# Side-chain replacements in a minibinder against bacterial acylphosphatase

A site that combines exposed loops, arginines and aromatic rings poses a mixed chemical problem. Polar groups that lose their water need new partners, while rings need a surface that fits their shape. The target here, a bacterial acylphosphatase, presents such a site to a helical minibinder of 63 residues.

Target sequence: MRQSAGQPADAAGGGGAAGRSRTVRAVVSGRVQGVGFRYFCQQEASALGLVGSVSNLDDGTVEVLAQGPSDDVSRLIAWLYRGPRWAEVDDVLVEERAPGCLSGTTFEVAR

Starting binder sequence: STKERFERRKEEKKQRRYSSGEEFDDDDLAEVLMNYIQEHGPGSEESKELEKEYEELLKELLQ

Predicted starting complex, target first:
């Protein structure tokens, strides 16, 4: 039933404004600050066409807000579990947010 | 040059005694490293040397 038609014709604004969009908040823990994590995260997310932000939190974790096509958001999450070569990622906590709730058009490093 | 900028930041971090007005920007350092690697080729001797120095610097900063 879903194998042949897929979503391509219906996803681009047919049903609802955020039907294909996925928005997540991810909190990355480990040795993840001071290792360029935000730079590499921005590069990865931008290459995937996602919008959102990445920032360092005061507790030593990195917060990522990411929005875009569900498959691309999932690819970014998978990357977060690995991190850049010099980081040591211990865990990634992912929270789903309302699809389409981020209003920006780029992926930025934030404070 | 790119490598000179990297060496300058490395020296600044080793001297950490002066902290007023300056902040370490690990994202800027990562960008400098990656531009150098792109210029010289991943796996080149130049790139391997800088990656090793980068790794050593990060270990010092995170201790």
């Amino acid at each position: 039933m879903r194998q042949s038609a897929g979503q391509p014709a219906d996803a681009a604004g047919g049903g609802g404004a955020a039907g294909r969009s996925r928005t997540v908040r991810a909190v990355v823990s480990g040795r993840v600050q001071g290792v360029g994590f935000r730079y590499f995260c921005q590069q990865e997310a931008s290459a995937l066409g996602l919008v959102g932000s990445v920032s360092n939190l005061d507790d030593g974790t990195v917060e990522v807000l990411a929005q875009g096509p569900s498959d691309d958001v999932s690819r970014l999450i998978a990357w977060l579990y690995r991190g850049p070569r010099w980081a040591e990622v211990d865990d990634v906590l992912v929270e789903e947010r309302a699809p389409g709730c981020l209003s920006g058009t780029t992926f930025e490093v934030a404070r | 040059s790119t490598k000179e900028r990297f060496e300058r930041r490395k020296e600044e971090k080793k001297q950490r005694r002066y902290s007023s007005g300056e902040e370490f920007d690990d994202d800027d350092l990562a960008e400098v490293l990656m531009n150098y690697i792109q210029e010289h080729g991943p796996g080149s001797e130049e790139s391997k040397e800088l990656e090793k120095e980068y790794e050593e610097l990060l270990k010092e900063l995170l201790q």

All structures and binding outcomes below are predictions drawn from modeled interfaces, and none is a measurement. Each mutant is built on the best design so far, called the current lead, and is ranked against it. Target residues are identified as such, and all others belong to the binder.

## Helix 2 carboxylates and helix 3

The first mutant carries D26H, and the predicted verdict is a loss. The replacement exchanges a carboxylate at the start of helix 2 for a larger, mostly neutral ring. Neither this mutant nor the starting design can be placed reliably on the target, so contacts cannot explain the difference.

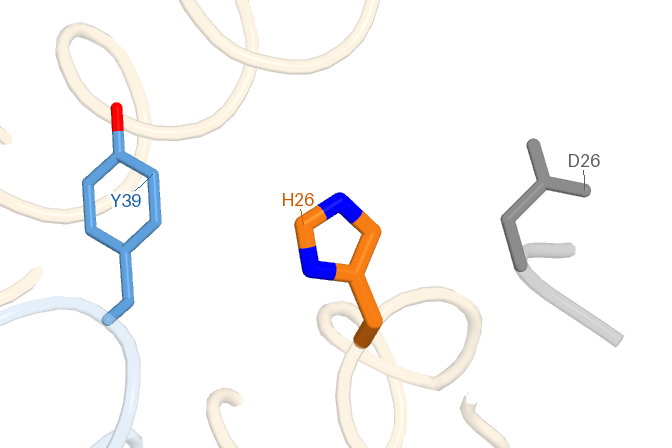
D26H near target Tyr39, with the old binder laid onto the new pose, the old side chain in gray, the new one in orange and the target in blue. These views use one predicted model apiece and draw its polar contacts as dashes; only those that persist from model to model count as bonds in the text.

As modeled, D26Q with Y54L is a loss for binding. Asp26 becomes a neutral amide, and Tyr54 in helix 3 gives up its ring and hydroxyl. The binding mode remains uncertain, and the two effects cannot be separated.

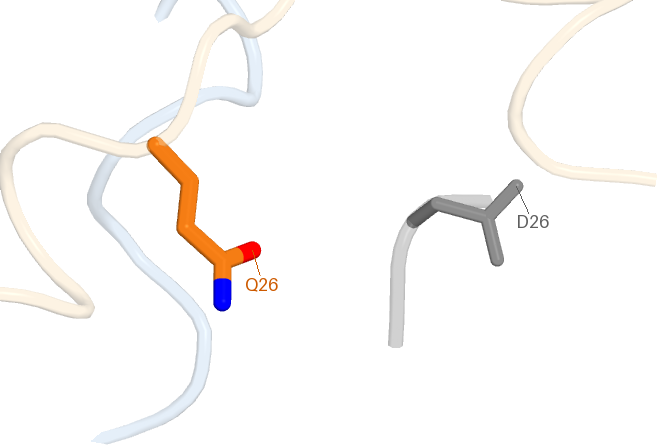
D26Q, with the old binder laid onto the new pose and no target residue near enough to draw.

With D27E and E51D, the binder is expected to grip the target less well. Both charges are preserved, with one side chain lengthened in helix 2 and another shortened in helix 3. There is again no dependable pose to interpret, and the starting design remains the current lead.

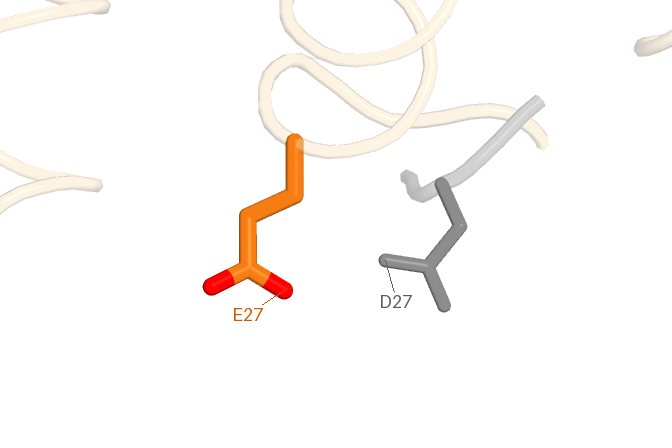
D27E, with the old binder superposed on the new pose and no target residue within drawing range.

On evaluation, L62N is predicted to bind far more strongly than the current lead. The binder now adopts a well-defined pose, in which Asn62, at the end of helix 3, rests against target Gly34 and hydrogen-bonds to its backbone. An amide can pair with an exposed peptide group as leucine cannot, which plausibly helps fix the binder in place. L62N is carried forward.

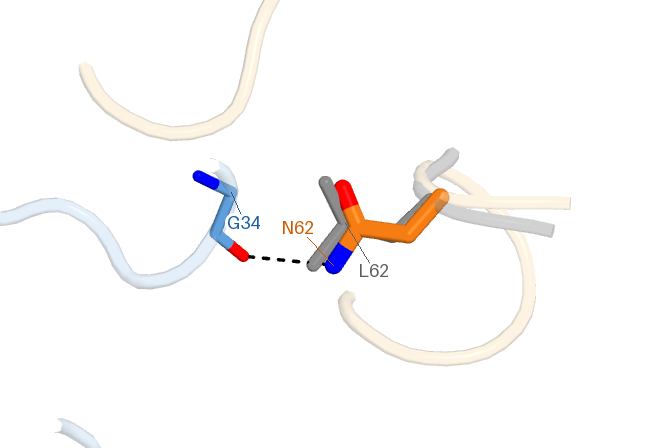
L62N beside target Gly34, with the old binder laid onto the new pose.

## The faces of helices 2 and 3

According to the prediction, A30W makes the binder far worse at holding the target. Ala30 in helix 2 lies against target Tyr39 and Phe40, whereas the tryptophan mutant has no reliable placement. The likely reason is that these rings leave room for a methyl group but not an indole.

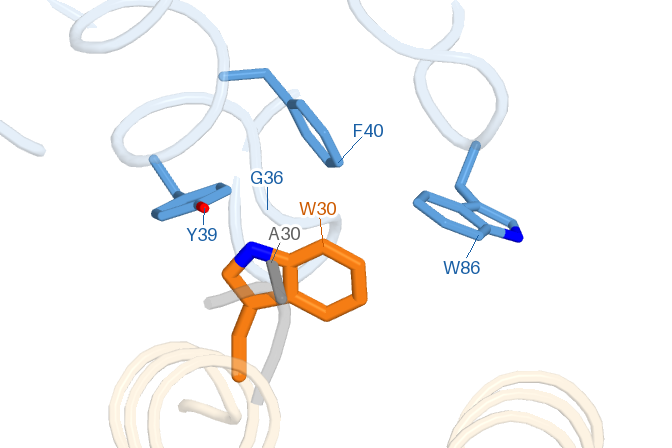
A30W with target Gly36, Tyr39, Phe40 and Trp86.

The mutant carrying L58I falls far short of the current lead in computed binding. Leu58 in helix 3 touches both Val35 and Trp86 of the target, but Ile58 keeps only the valine contact. Because the two side chains are isomers, the result suggests that shape matters here beyond hydrophobicity.

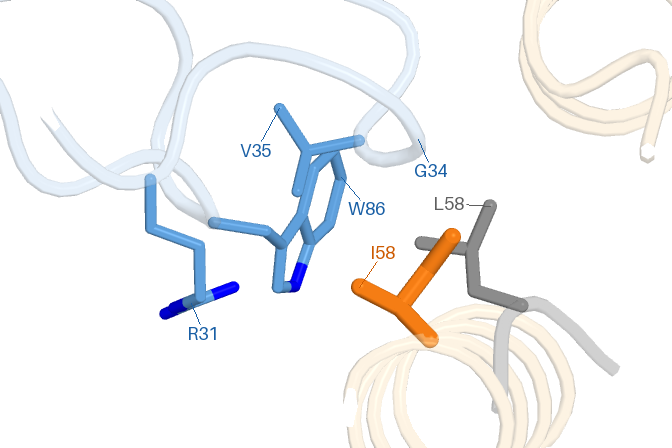
L58I with target Arg31, Gly34, Val35 and Trp86.

For D27L with M34Y, the predicted verdict is a large loss. Asp27 sits against target Arg38 and Tyr39, hydrogen-bonds to the backbone of both and forms a salt bridge with the arginine. Met34, farther along helix 2, contacts target Tyr39 and Phe40. The mutant has no settled pose. Leucine cannot supply those polar bonds, and tyrosine may fit the rings poorly, but neither replacement is tested alone.

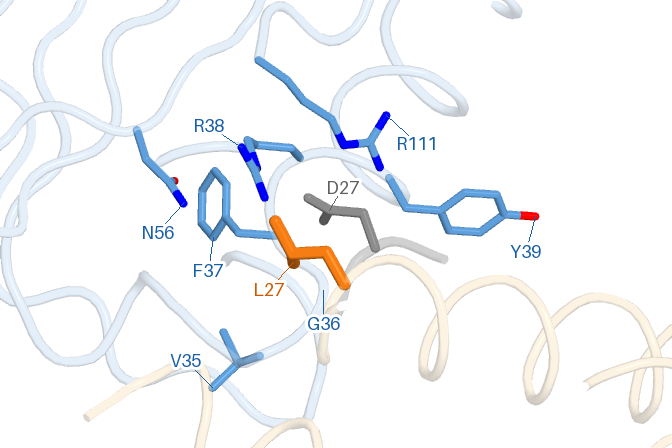
D27L laid onto the earlier pose, with target residues including Gly36, Phe37, Arg38 and Tyr39.

In the model, L57A is a gain for binding. Neither leucine nor alanine at this helix 3 position makes a persistent target contact, but nearby Tyr54 acquires a hydrogen bond to the backbone of target Val35. The effect seems indirect, perhaps because a smaller side chain lets the helix settle differently. L57A joins L62N in the current lead.

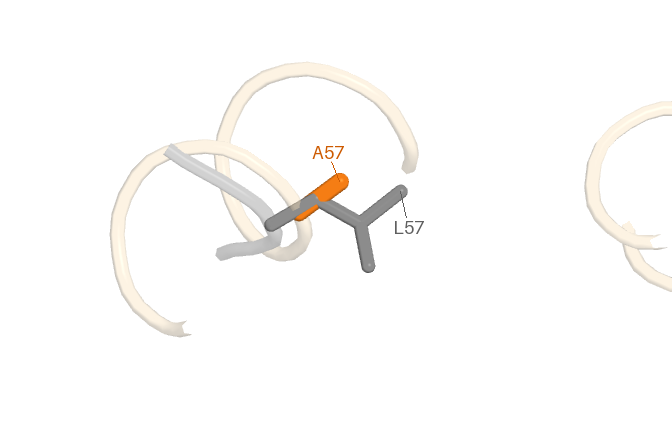
L57A, with no target residue close enough to draw.

## Charged positions around the interface

With R17Y, the predicted grip on the target is much weaker. Arg17 in helix 1 lies close to the like charge of target Arg111, so removing it might seem helpful. However, Tyr17 finds no lasting contact, and the salt bridge from Asp28 to target Arg111 disappears. Arg17 may help organize this cluster of charges.

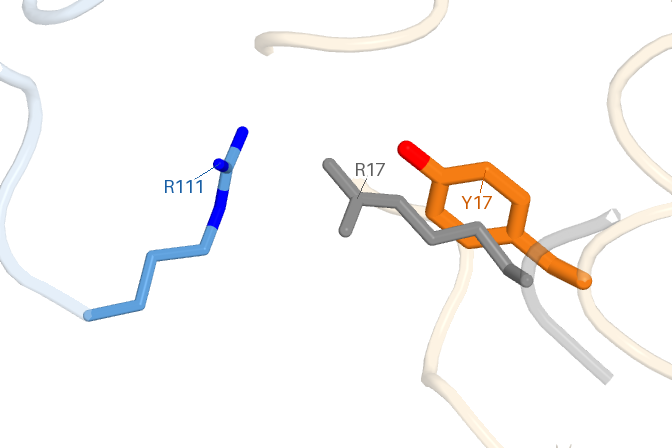
R17Y with target Arg111.

Once evaluated, D26Y is expected to bind far more weakly than the current lead. Asp26 hydrogen-bonds to the backbone of target Gly34, Val35 and Gly36, nestles against both glycines and pairs with target Arg38. With tyrosine, the placement becomes uncertain. A bulky ring probably cannot fit this loop, a reading consistent with the earlier mutants bearing histidine or glutamine here.

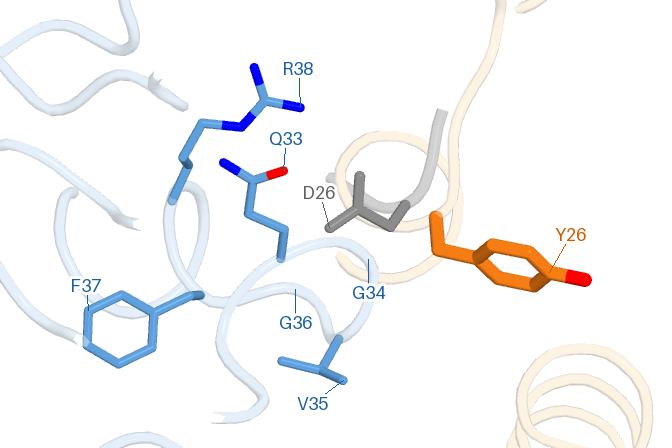
D26Y with the target segment from Gln33 to Arg38.

The prediction has E55N making the binder much worse at holding the target. Glu55 in helix 3 forms a salt bridge with target Arg85, and it both lies against and hydrogen-bonds to target Trp86. Asn55 retains only the hydrogen bond, which suggests that glutamate contributes through its length and charge.

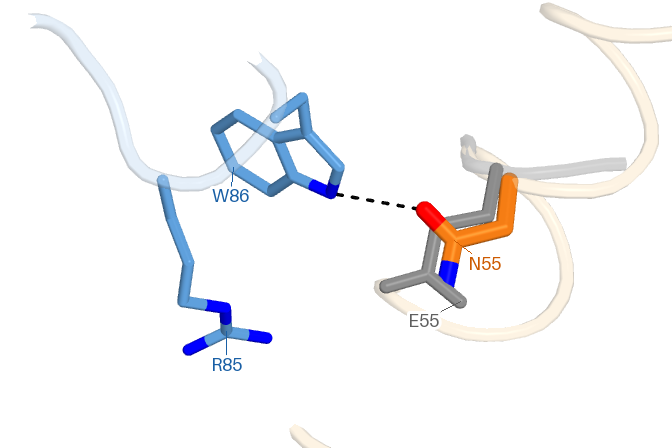
E55N with target Arg85 and Trp86.

The binder carrying D25S roughly matches the current lead in predicted binding. Asp25, in the loop before helix 2, forms salt bridges with target Arg38 and Arg111. Ser25 only grazes target Arg38, and Asp28 also loses its bridge to target Arg111. The contacts do not explain why these losses cost so little. D25S is not retained.

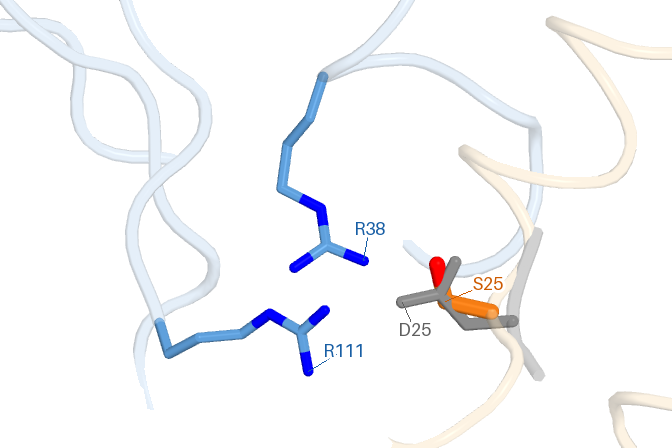
D25S with target Arg38 and Arg111.

## Helix 2 and its helix 3 neighbors

The computed verdict on A30M is a large loss. The close fit of Ala30 against target Tyr39 and Phe40 gives way to an ill-defined pose. Flexible methionine fares like rigid tryptophan, strengthening the inference that space is limiting here.

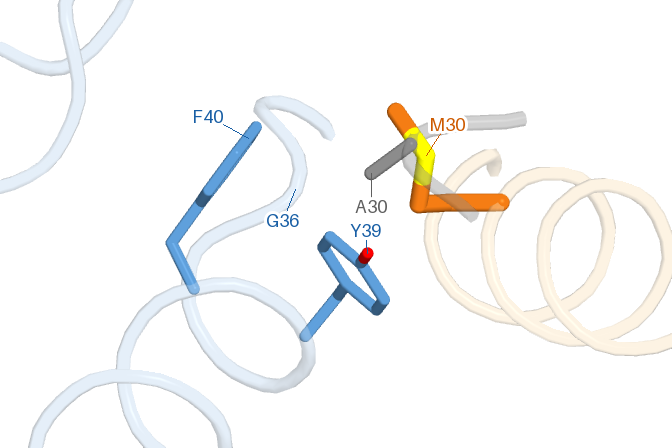
A30M with target Gly36, Tyr39 and Phe40.

Judged by the model, D26S with L50A is a gain for binding. Ser26 touches target Gly34 and Val35 and keeps the backbone hydrogen bonds to target Val35 and Gly36. It gives up aspartate's hydrogen bond to target Gly34 and salt bridge to target Arg38, while Asp27 takes over the packing against target Gly36. Position 50 in helix 3 makes no stable target contact before or after. A small polar residue may let the loop fit more snugly, but an indirect effect of L50A is also possible. Both replacements are carried forward.

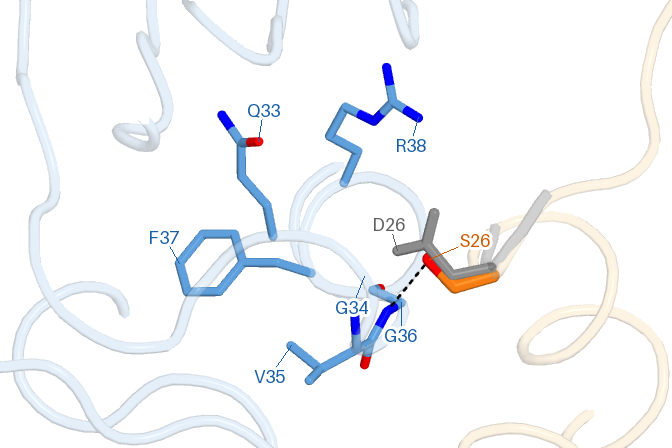
D26S with target residues Gln33 through Arg38.

With E51P and N62I, the modeled grip is far weaker. Glu51 pairs with target Arg85 and leans on target Trp86, while Asn62 bonds to the backbone of target Gly34. The mutant cannot be placed with confidence. Proline may distort helix 3, and isoleucine, like the original leucine, lacks a hydrogen-bonding side chain. Either or both could be responsible.

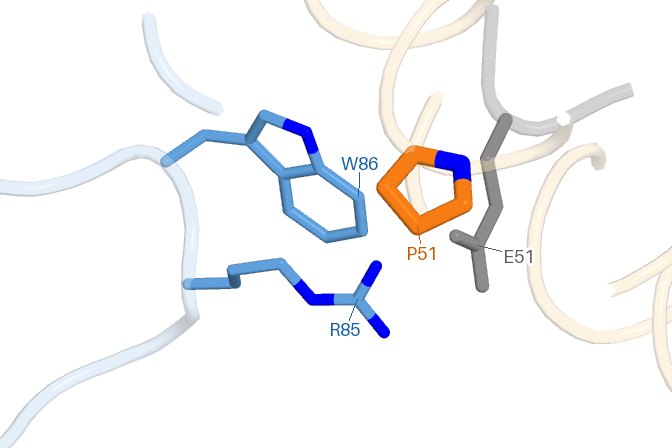
E51P laid onto the earlier pose, with target Arg85 and Trp86.

Evaluation of E31L predicts much weaker binding than for the current lead. Both Glu31 and Leu31 contact target Tyr39, but the pose shifts and Arg17 no longer rests against target Arg111. The cost may come from this repositioning, since the local contact survives.

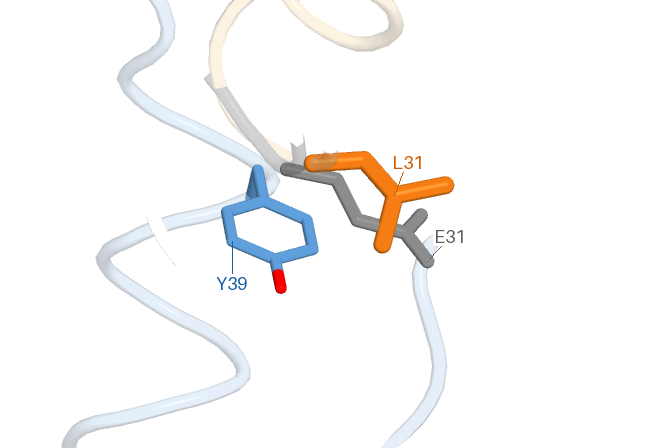
E31L with target Tyr39.

By prediction, D28L leaves the binder far less able to hold the target. The salt bridge from Asp28 to target Arg111 is removed, Leu28 makes no consistent contact, and Arg17 loses its packing against the same arginine. Together with R17Y, this suggests that positions 17 and 28 support each other.

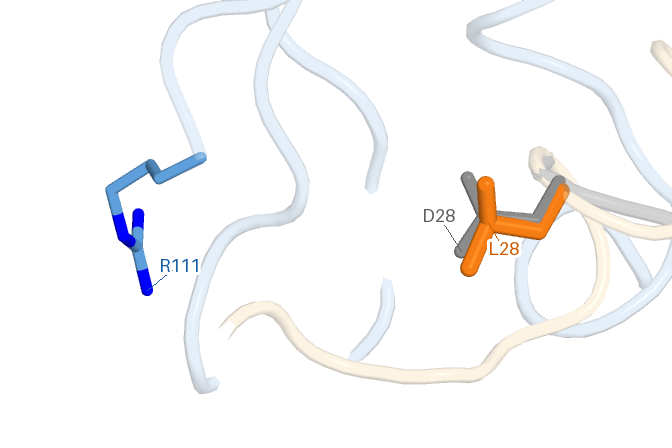
D28L with target Arg111.

The mutant bearing M34P greatly underperforms the current lead in computed binding. Met34 lies across target Tyr39 and Phe40, whereas the proline mutant has no trustworthy pose. Proline lacks both methionine's reach and a backbone amide hydrogen, so it probably disturbs helix 2 as well as the contact.

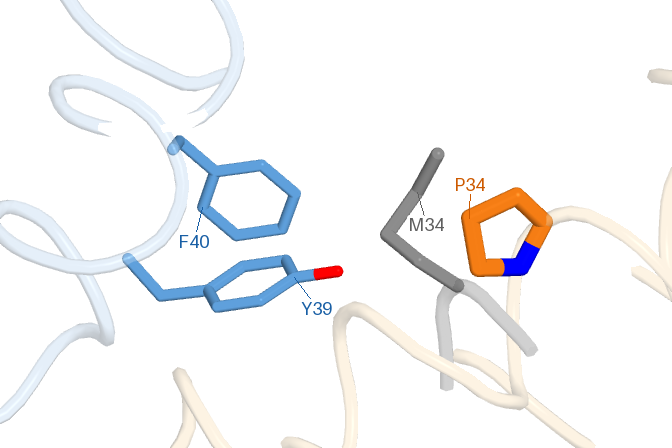
M34P laid onto the earlier pose, with target Tyr39 and Phe40.

## The interface as a whole

The best design of the series carries D26S, L50A, L57A and L62N. It ranks far above the starting design in predicted binding, and its interface is modeled with confidence.

Final binder sequence: STKERFERRKEEKKQRRYSSGEEFDSDDLAEVLMNYIQEHGPGSEESKEAEKEYEEALKELNQ

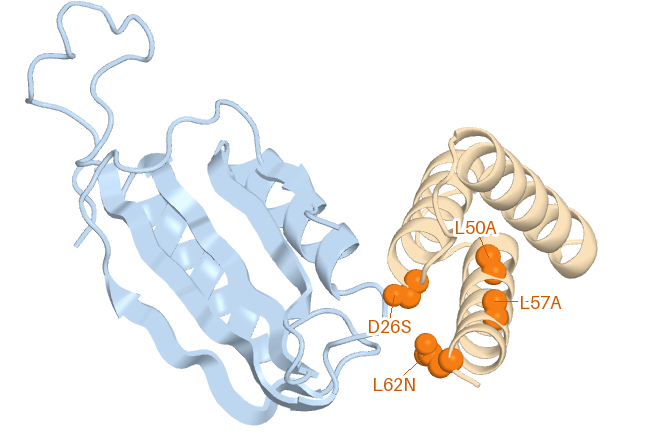
The final complex, with the target in pale blue, the binder in pale orange and the side chains that differ from the start as orange spheres.

The predictions favor polar partners for the target's exposed backbone. Ser26, Tyr54 and Asn62 bond to the target loop from Gly34 to Gly36, and Asp27 engages target Arg38 and Tyr39 in the adjoining helix. Position 26 appears to need a small polar side chain, and position 62 does better with an amide than with leucine.

Against the target's rings, the predictions favor a close steric fit. Small Ala30 and flexible Met34 meet target Tyr39 and Phe40, with glutamate preferred to leucine at position 31. Leu58 spans target Val35 and Trp86, and Leu33, Glu51, Tyr54 and Glu55 also surround that tryptophan, with glutamate preferred to asparagine at position 55.

The target's arginines are best met by carboxylates: Asp27 for target Arg38, Glu51 for target Arg85, and Asp28, accompanied by Arg17, for target Arg111. The charge of Asp25 appears dispensable. Away from the contact surface, alanine is favored at position 57 and, in combination with Ser26, at position 50. The predictions argue against added bulk at positions 26 and 30, isoleucine at 58, hydrophobic replacements for the helix 2 carboxylates, and proline within the contacting helices.